Mutating a helical minibinder against a PIN domain-containing protein

The target, a PIN domain-containing protein from Methanobrevibacter: MNRLKNETQVIYDANVIIYSLFPEKYNIPVFTASAKKLNNFLFNQDSTIIVPHFIISEIERKGYYNVIDDYFKDLRPSSRFQLMIKLRHNFGDLRKHENFSQEYYEPSDELLDSIENAFIDFNNLDNIDEYYMRKHTDVLNPSIEDKKLILFSKDKKCPIISNDLDLTFFREELINLNLVHEIIDFKSINFNA

The starting binder, 63 residues long: MSERERRLRNYYRVFLYLLSRAGQSADDYSPDELADVFAHFVMMVDDDNGDDEVDELLDEIDS

Folding the sequences together gives this model.
């Protein structure tokens, strides 16, 4: 929490938003409690959660479904559907909060080329095999939405909170290239202060 | 009516039933929202081959 003290604006990755939306009956252990505590911390210090429009689109189009499939695949389709309806309702409530903000963002072609080239170059990092092992992949190919989210942090000069390895693994390199303001790994935030 | 049309009609009937069980109705949604939420329901059923559960819920509706 100390890393976020006095931050006026913070960017959430889509999944961090979704974790906070789950009801107690179907919470995702640790992640739901941590995401709700983080929301409460930011709102109590009058900080803003800010997201670009394509994060809203990602949540509504597939985000709910993907997170439910990851953690609640054992539930019958009817139960998973009712859970999705509850998440949609809870996101509607979050979006009405005075400290939740969204805006349109489109980076320049120059910035998109720069971040694309950065990820091509990251294939040559000394520690890239650690990324491949942790992702269970042999390909480094973050989505266009991830790249735009990184650049949104640069534009807004505020940190992204994410548990996506495509962002968190390359934090130092992205900062050194001046492509992001800051990335904070959601799993590293200590809520027991 | 084709088999595909009957299946979609049955999915929609179950979808509306589940909305009602959650305390909602189709009237709570704009047409675009309703279409989107219904599409997600269909995806969830198709992903798990959930036709048996749909048949079970149709029996509840028709009882």
């Amino acid at each position: 929490m100390n890393r976020l003290k006095n931050e006026t604006q913070v960017i959430y990755d889509a999944n961090v938003i979704i974790y906070s939306l789950f009801p107690e009956k179907y919470n995702i252990p640790v992640f739901t409690a941590s995401a709700k505590k983080l929301n409460n911390f930011l709102f109590n210090q009058d900080s803003t959660i800010i997201v670009p429009h394509f994060i809203i689109s990602e949540i509504e189009r597939k985000g709910y479904y993907n997170v439910i499939d990851d953690y609640f695949k054992d539930l019958r389709p009817s139960s998973r559907f009712q859970l999705m309806i509850k998440l949609r309702h809870n996101f509607g409530d979050l979006r009405k909060h005075e400290n939740f903000s969204q805006e349109y963002y489109e980076p320049s072609d120059e910035l998109l080329d720069s971040i694309e080239n950065a990820f091509i170059d990251f294939n040559n990092l000394d520690n890239i095999d650690e990324y491949y092992m942790r992702k269970h992949t042999d390909v480094l190919n973050p989505s266009i939405e991830d790249k735009k989210l990184i650049l949104f942090s640069k534009d807004k000069k505020c940190p992204i909170i994410s548990n996506d390895l495509d962002l968190t693994f390359f934090r130092e390199e992205l900062i050194n290239l001046n492509l992001v303001h800051e990335i904070i790994d959601f799993k590293s935030i200590n809520f027991n202060a | 009516m084709s088999e595909r049309e009957r299946r979609l009609r049955n999915y929609y009937r179950v979808f509306l039933y589940l909305l009602s069980r959650a305390g909602q109705s189709a009237d709570d949604y704009s047409p675009d929202e309703l279409a989107d939420v219904f599409a997600h329901f269909v995806m969830m059923v198709d992903d798990d081959n959930g036709d048996d559960e749909v048949d079970e819920l149709l029996d509840e509706i028709d009882s």

The site comprised two helical stretches of the target and the loop between them, with hydrophobic Tyr65, Pro77, Phe81, Met84 and Ile85 set among charged Asp69, Arg76, Arg80 and Arg88. Binder Phe15, Leu18 and Leu19 in helix 1 and Val37, Phe41 and Met44 in helix 2 gathered around target Phe81. Binder Asp48 paired with target Arg80, and Glu53 and Glu56 in binder helix 3 with target Arg76. All structures and binding outcomes here were computed, not measured.

1. The starting binder received p.Gln24Asn, p.Met44Arg and p.Asp48Glu. Its loop residue Gln24 had grazed target Ile85, Met44 had lain against target Tyr65, Arg80, Phe81 and Met84, and Asp48 had met target Pro77 and Arg80. All told, the variant was predicted to bind more weakly. It could not be placed reliably, though a charge at the largely hydrophobic position 44 was a plausible liability.

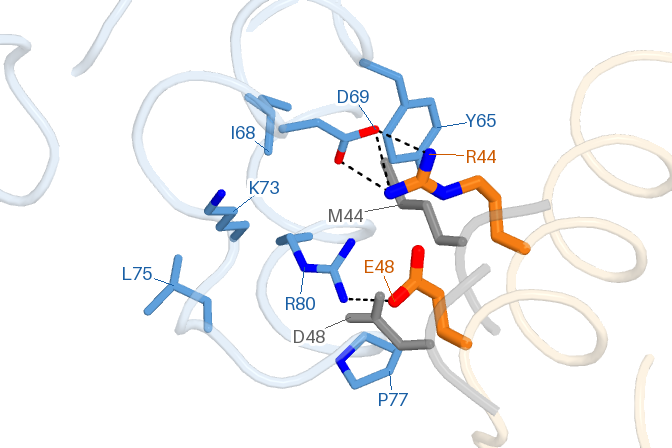
The p.Met44Arg and p.Asp48Glu sites, with old side chains gray, new ones orange and target residues, including Tyr65, Asp69 and Arg80, blue. Here and below, any dashes link polar atoms that lie close in one sampled model; the text counts only contacts that most of the models share.

2. This design combined p.Glu33Leu and p.Asp36Ala in helix 2 with p.Gly50Asp in helix 3. Glu33 had brushed target Arg88 and Gly50 target Pro77, while Asp36 had no regular partner. The prediction classed the set as affinity-reducing. No dependable binding geometry emerged to explain why.

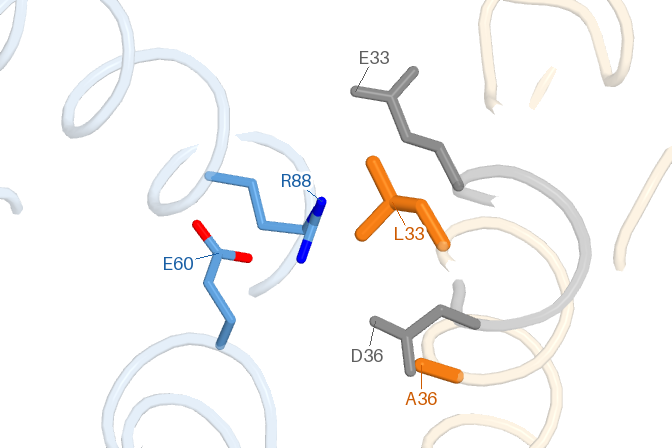
The p.Glu33Leu and p.Asp36Ala sites with target Glu60 and Arg88.

3. Next came p.Gln24Ile, p.Tyr29His and p.Met44Tyr, replacing two loop residues that had skimmed target Ile85 and the methionine against target Tyr65 and Phe81. By prediction, this was probably a far worse binder than the start. With no trustworthy model of the complex, the loss could not be assigned to either the tyrosine or the loop.

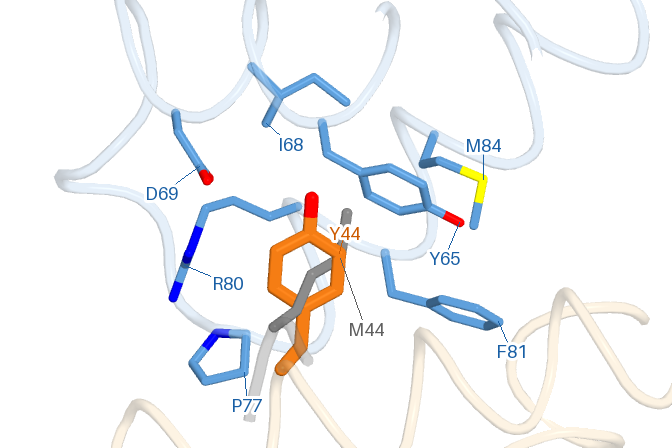
The p.Met44Tyr site with target Tyr65, Arg80, Phe81 and Met84.

4. The mutations p.Glu33Arg and p.Asp36His removed two helix 2 acids, of which only Glu33 had lightly touched target Arg88. Overall, the variant was expected to bind more weakly than the start. Arg33 formed a salt bridge with target Glu60, while His36 hydrogen-bonded to that residue's backbone and leaned on target Arg61. Repulsion between Arg33 and nearby target Arg88 may have outweighed these gains.

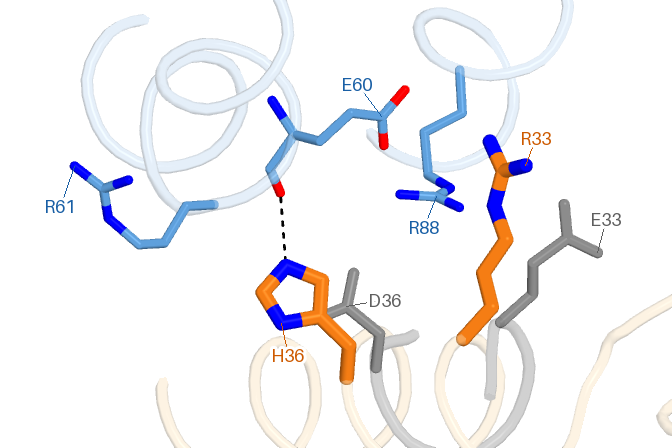
The p.Glu33Arg and p.Asp36His sites with target Glu60, Arg61 and Arg88.

5. This design paired p.Ala22Gln with p.Met44Trp. Ala22, in helix 1, had only just reached target Gln82, and Met44 had sat among target Tyr65, Arg80, Phe81 and Met84. The pair was computed to be strongly affinity-enhancing and became the current lead. Trp44 kept those contacts, added target Ile68 and hydrogen-bonded to target Asp69, suggesting that a broad ring with an NH donor suited this polar-edged patch. Gln22 hydrogen-bonded to target Gln82 and lay against it and Ile85, so either mutation could have driven the gain. Binder Val45 also reached target Pro77, while binder His40 and Asp47 lost hydrogen bonds.

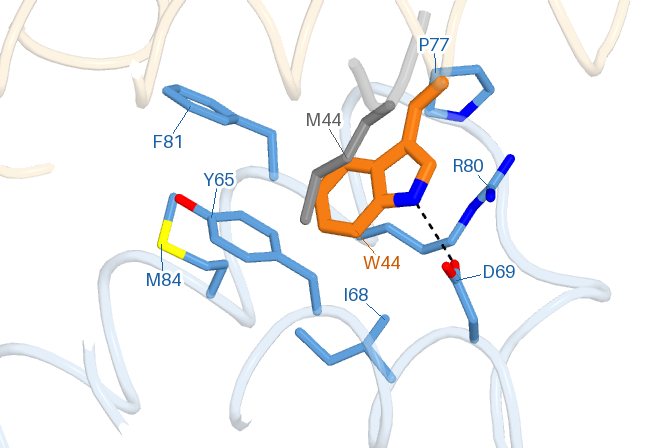
The p.Met44Trp site with target Tyr65, Ile68, Asp69, Phe81 and Met84.

6. The current lead then received p.Arg21Gln and p.Val37Ile. Arg21, in helix 1, had made no lasting contact, and Val37 had rested on target Phe81. Modelled as probably a better binder, this design became the current lead. Gln21 added a hydrogen bond to target Gln82, and the larger Ile37 packed against target Met84 instead of Phe81. Either contact may have helped.

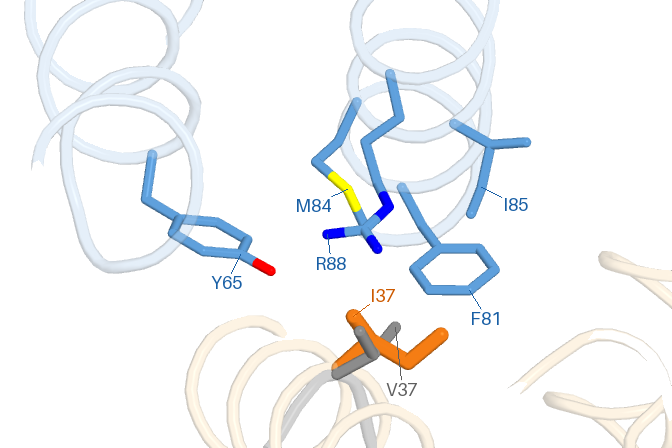
The p.Val37Ile site with target Phe81, Met84 and Ile85.

7. Helix 2 took p.Phe41Tyr, p.Met43Arg and p.Asp46Glu. In the current lead, Phe41 had touched target Phe81, while Met43 and Asp46 had no consistent partners. Altogether, the variant was predicted to bind more strongly, and all three mutations were carried forward. Tyr41 spanned target Pro77 and Phe81, Arg43 formed a salt bridge with target Asp69, and Glu46 remained unengaged. Wider packing and charge pairing were both plausible contributors.

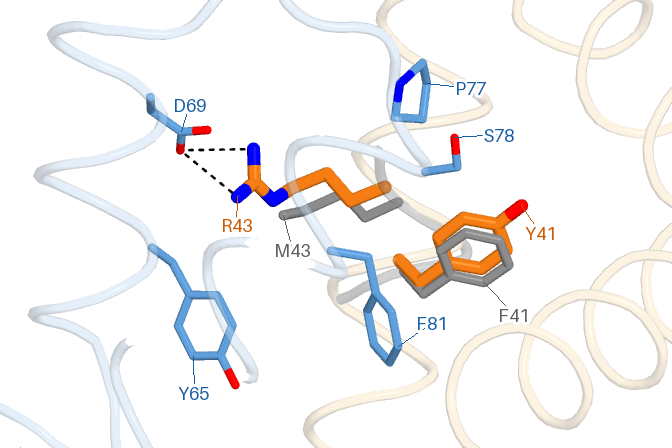
The p.Phe41Tyr and p.Met43Arg sites with target Asp69, Pro77 and Phe81.

8. The next pair was p.Leu19Val and p.Asp48Asn. Leu19 had covered target Phe81 and Ile85, and Asp48 had lain on target Pro77 while pairing with Arg80. The computed classification was affinity-reducing. The shorter Val19 lost target Ile85, and neutral Asn48 made only a hydrogen bond to target Arg80, so both packing and electrostatics may have suffered.

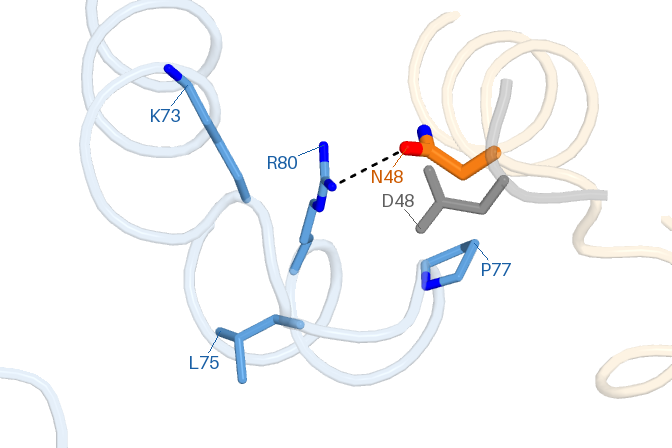
The p.Asp48Asn site with target Pro77 and Arg80.

9. Here p.Tyr29Asp altered a loop residue that had grazed target Ile85 and Arg88, and p.Asp48Tyr replaced the acidic partner of target Arg80. The prediction marked this as probably a worse binder. Asp29 paired with target Arg88, but binder Glu33 lost its own bridge there. Tyr48 spread over target Leu75, Arg76 and Pro77, apparently poor compensation for losing the Arg80 bridge and the hydrogen bonds from binder Leu18 and Gln22 to target Gln82.

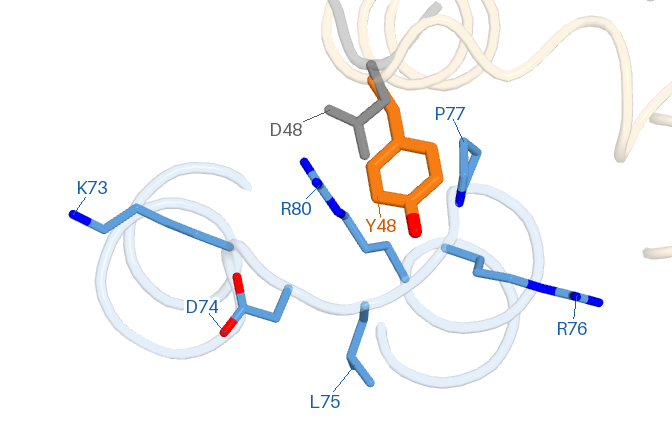
The p.Asp48Tyr site with target Leu75, Arg76, Pro77 and Arg80.

10. The mutations p.Phe15Ala and p.His40Ser removed rings that had touched target Phe81 and Tyr65, respectively. On balance, the variant was predicted to bind about as well as the current lead, which was kept. Both small residues retained those partners, and Ser40 also met target Met84, suggesting that the rings were dispensable. Binder Glu33 and Arg43 lost their salt bridges at no evident net cost.

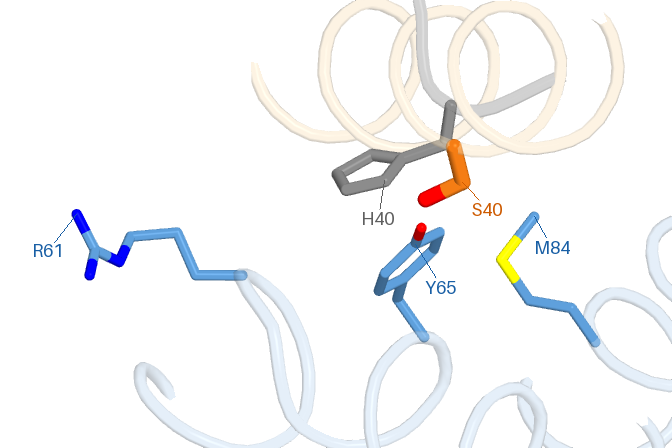
The p.His40Ser site with target Arg61, Tyr65 and Met84.

11. This design carried p.Leu19Phe, at the contact with target Phe81 and Ile85, and p.Arg43Ala, at the bridge to target Asp69. It was modelled as strongly affinity-reducing. Phe19 kept both partners, whereas Ala43 had none. Hydrogen bonding to target Gln82 was partly lost and rearranged, and binder Trp44 left target Met84. Since design 10 had tolerated losing the bridge, the bulkier Phe19 may have disturbed the fit.

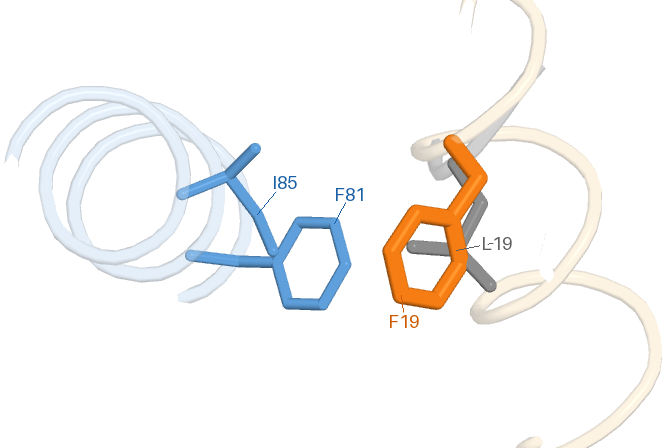
The p.Leu19Phe site with target Phe81 and Ile85.

12. Adjacent helix 1 leucines changed through p.Leu18Val and p.Leu19Tyr. Leu18 had touched target Ser78, Phe81 and Gln82, with a backbone hydrogen bond to the last, and Leu19 had touched target Phe81 and Ile85. The modelling indicated that this was probably a far worse binder. Val18 lost target Ser78 and the hydrogen bond, while Tyr19 kept its neighbors. Binder Gln21 and Gln22 also lost their bonds to target Gln82, as though the helix had seated differently.

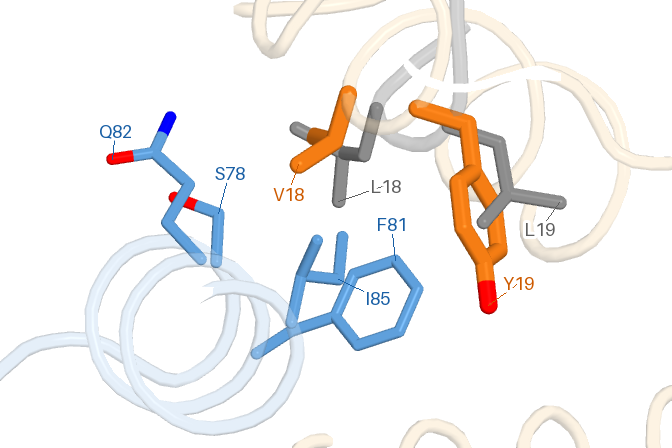
The p.Leu18Val and p.Leu19Tyr sites with target Ser78, Phe81, Gln82 and Ile85.

13. Then p.Leu18Phe enlarged the residue against target Ser78, Phe81 and Gln82, and p.Arg43Lys changed the partner of target Asp69. All told, predicted binding was much weaker. Phe18 kept the packing but not the backbone hydrogen bond, binder Gln21 lost its bond to target Gln82, and Lys43 found no stable partner. As with valine, a departure from leucine's shape may have unsettled the neighboring polar contacts.

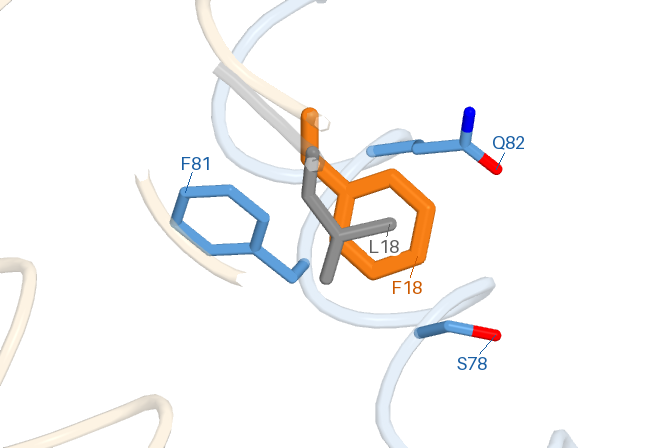
The p.Leu18Phe site with target Ser78, Phe81 and Gln82.

14. The mutations p.Leu19Met and p.Glu56Arg replaced the leucine on target Phe81 and Ile85 and a helix 3 acid paired with target Arg76. The prediction classed them as affinity-reducing. Met19 missed target Ile85, Arg56 made no persistent contact, and binder Trp44 lost target Met84. Binder Asp52 took up a bridge to target Arg76, so the lost packing may have mattered more.

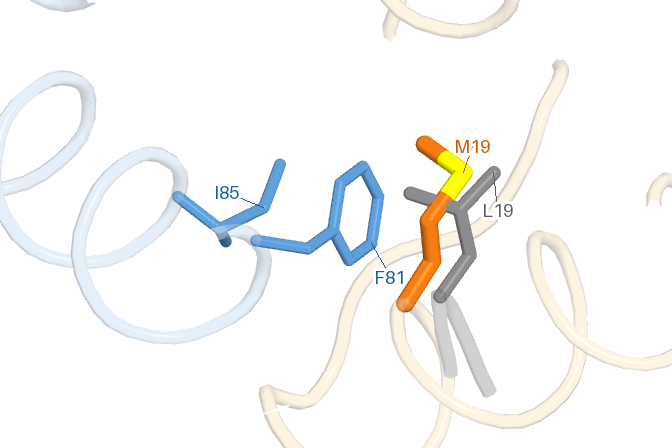
The p.Leu19Met site with target Phe81 and Ile85.

15. This design combined p.Gln22Lys and p.Glu53Arg. Gln22 had engaged target Gln82 and Ile85, while Glu53 had paired with target Arg76 and hydrogen-bonded to the side chain and backbone of target Ser78. By prediction, it was probably a much poorer binder. Lys22 still packed but lost its hydrogen bond, and Arg53 gave up the polar contacts and set a positive charge beside target Arg76. Lost bonds and repulsion probably both contributed.

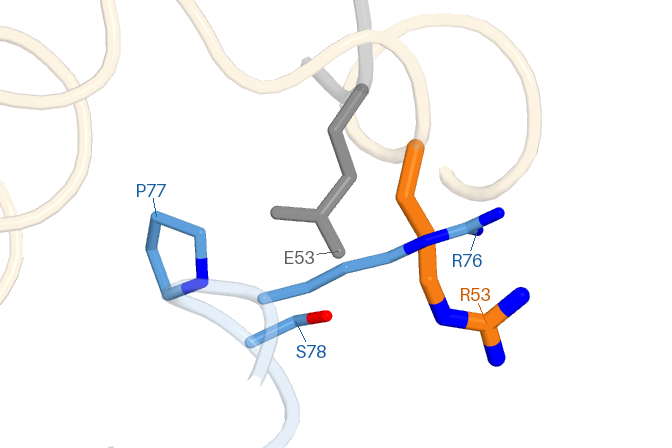
The p.Glu53Arg site with target Arg76, Pro77 and Ser78.

Design 7 was the best overall, carrying p.Arg21Gln, p.Ala22Gln, p.Val37Ile, p.Phe41Tyr, p.Met43Arg, p.Met44Trp and p.Asp46Glu. Its interface was confidently modelled, and its predicted binding was far stronger than the start's.

Its sequence: MSERERRLRNYYRVFLYLLSQQGQSADDYSPDELADIFAHYVRWVEDDNGDDEVDELLDEIDS

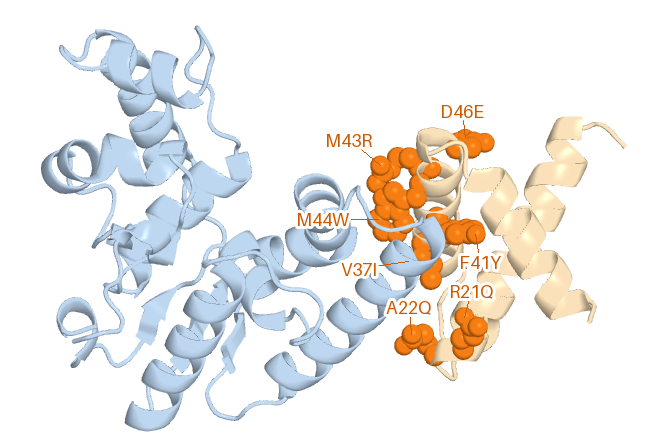
The whole final complex, with the target pale blue, the binder pale orange and side chains that differ from the start as orange spheres.

The predictions favored a closely fitted hydrophobic core around target Phe81 and Met84: tryptophan at binder position 44, also bonding to target Asp69, an aromatic at 41, an aliphatic residue at 37 and leucines at 18 and 19. Around that core they favored binder glutamines at 21 and 22 for target Gln82, and acids at 48, 53 and 56 for target Arg80 and Arg76. Binder positions 15 and 40 tolerated small residues, and although Arg43 belonged to the best design, its salt bridge appeared optional. Because mutations always came in groups, each preference remained an inference. The changes to avoid, on these predictions, were reshaping either leucine, removing the charge at 48, placing positive residues beside the target's arginines and disturbing the hydrogen bonds to target Gln82.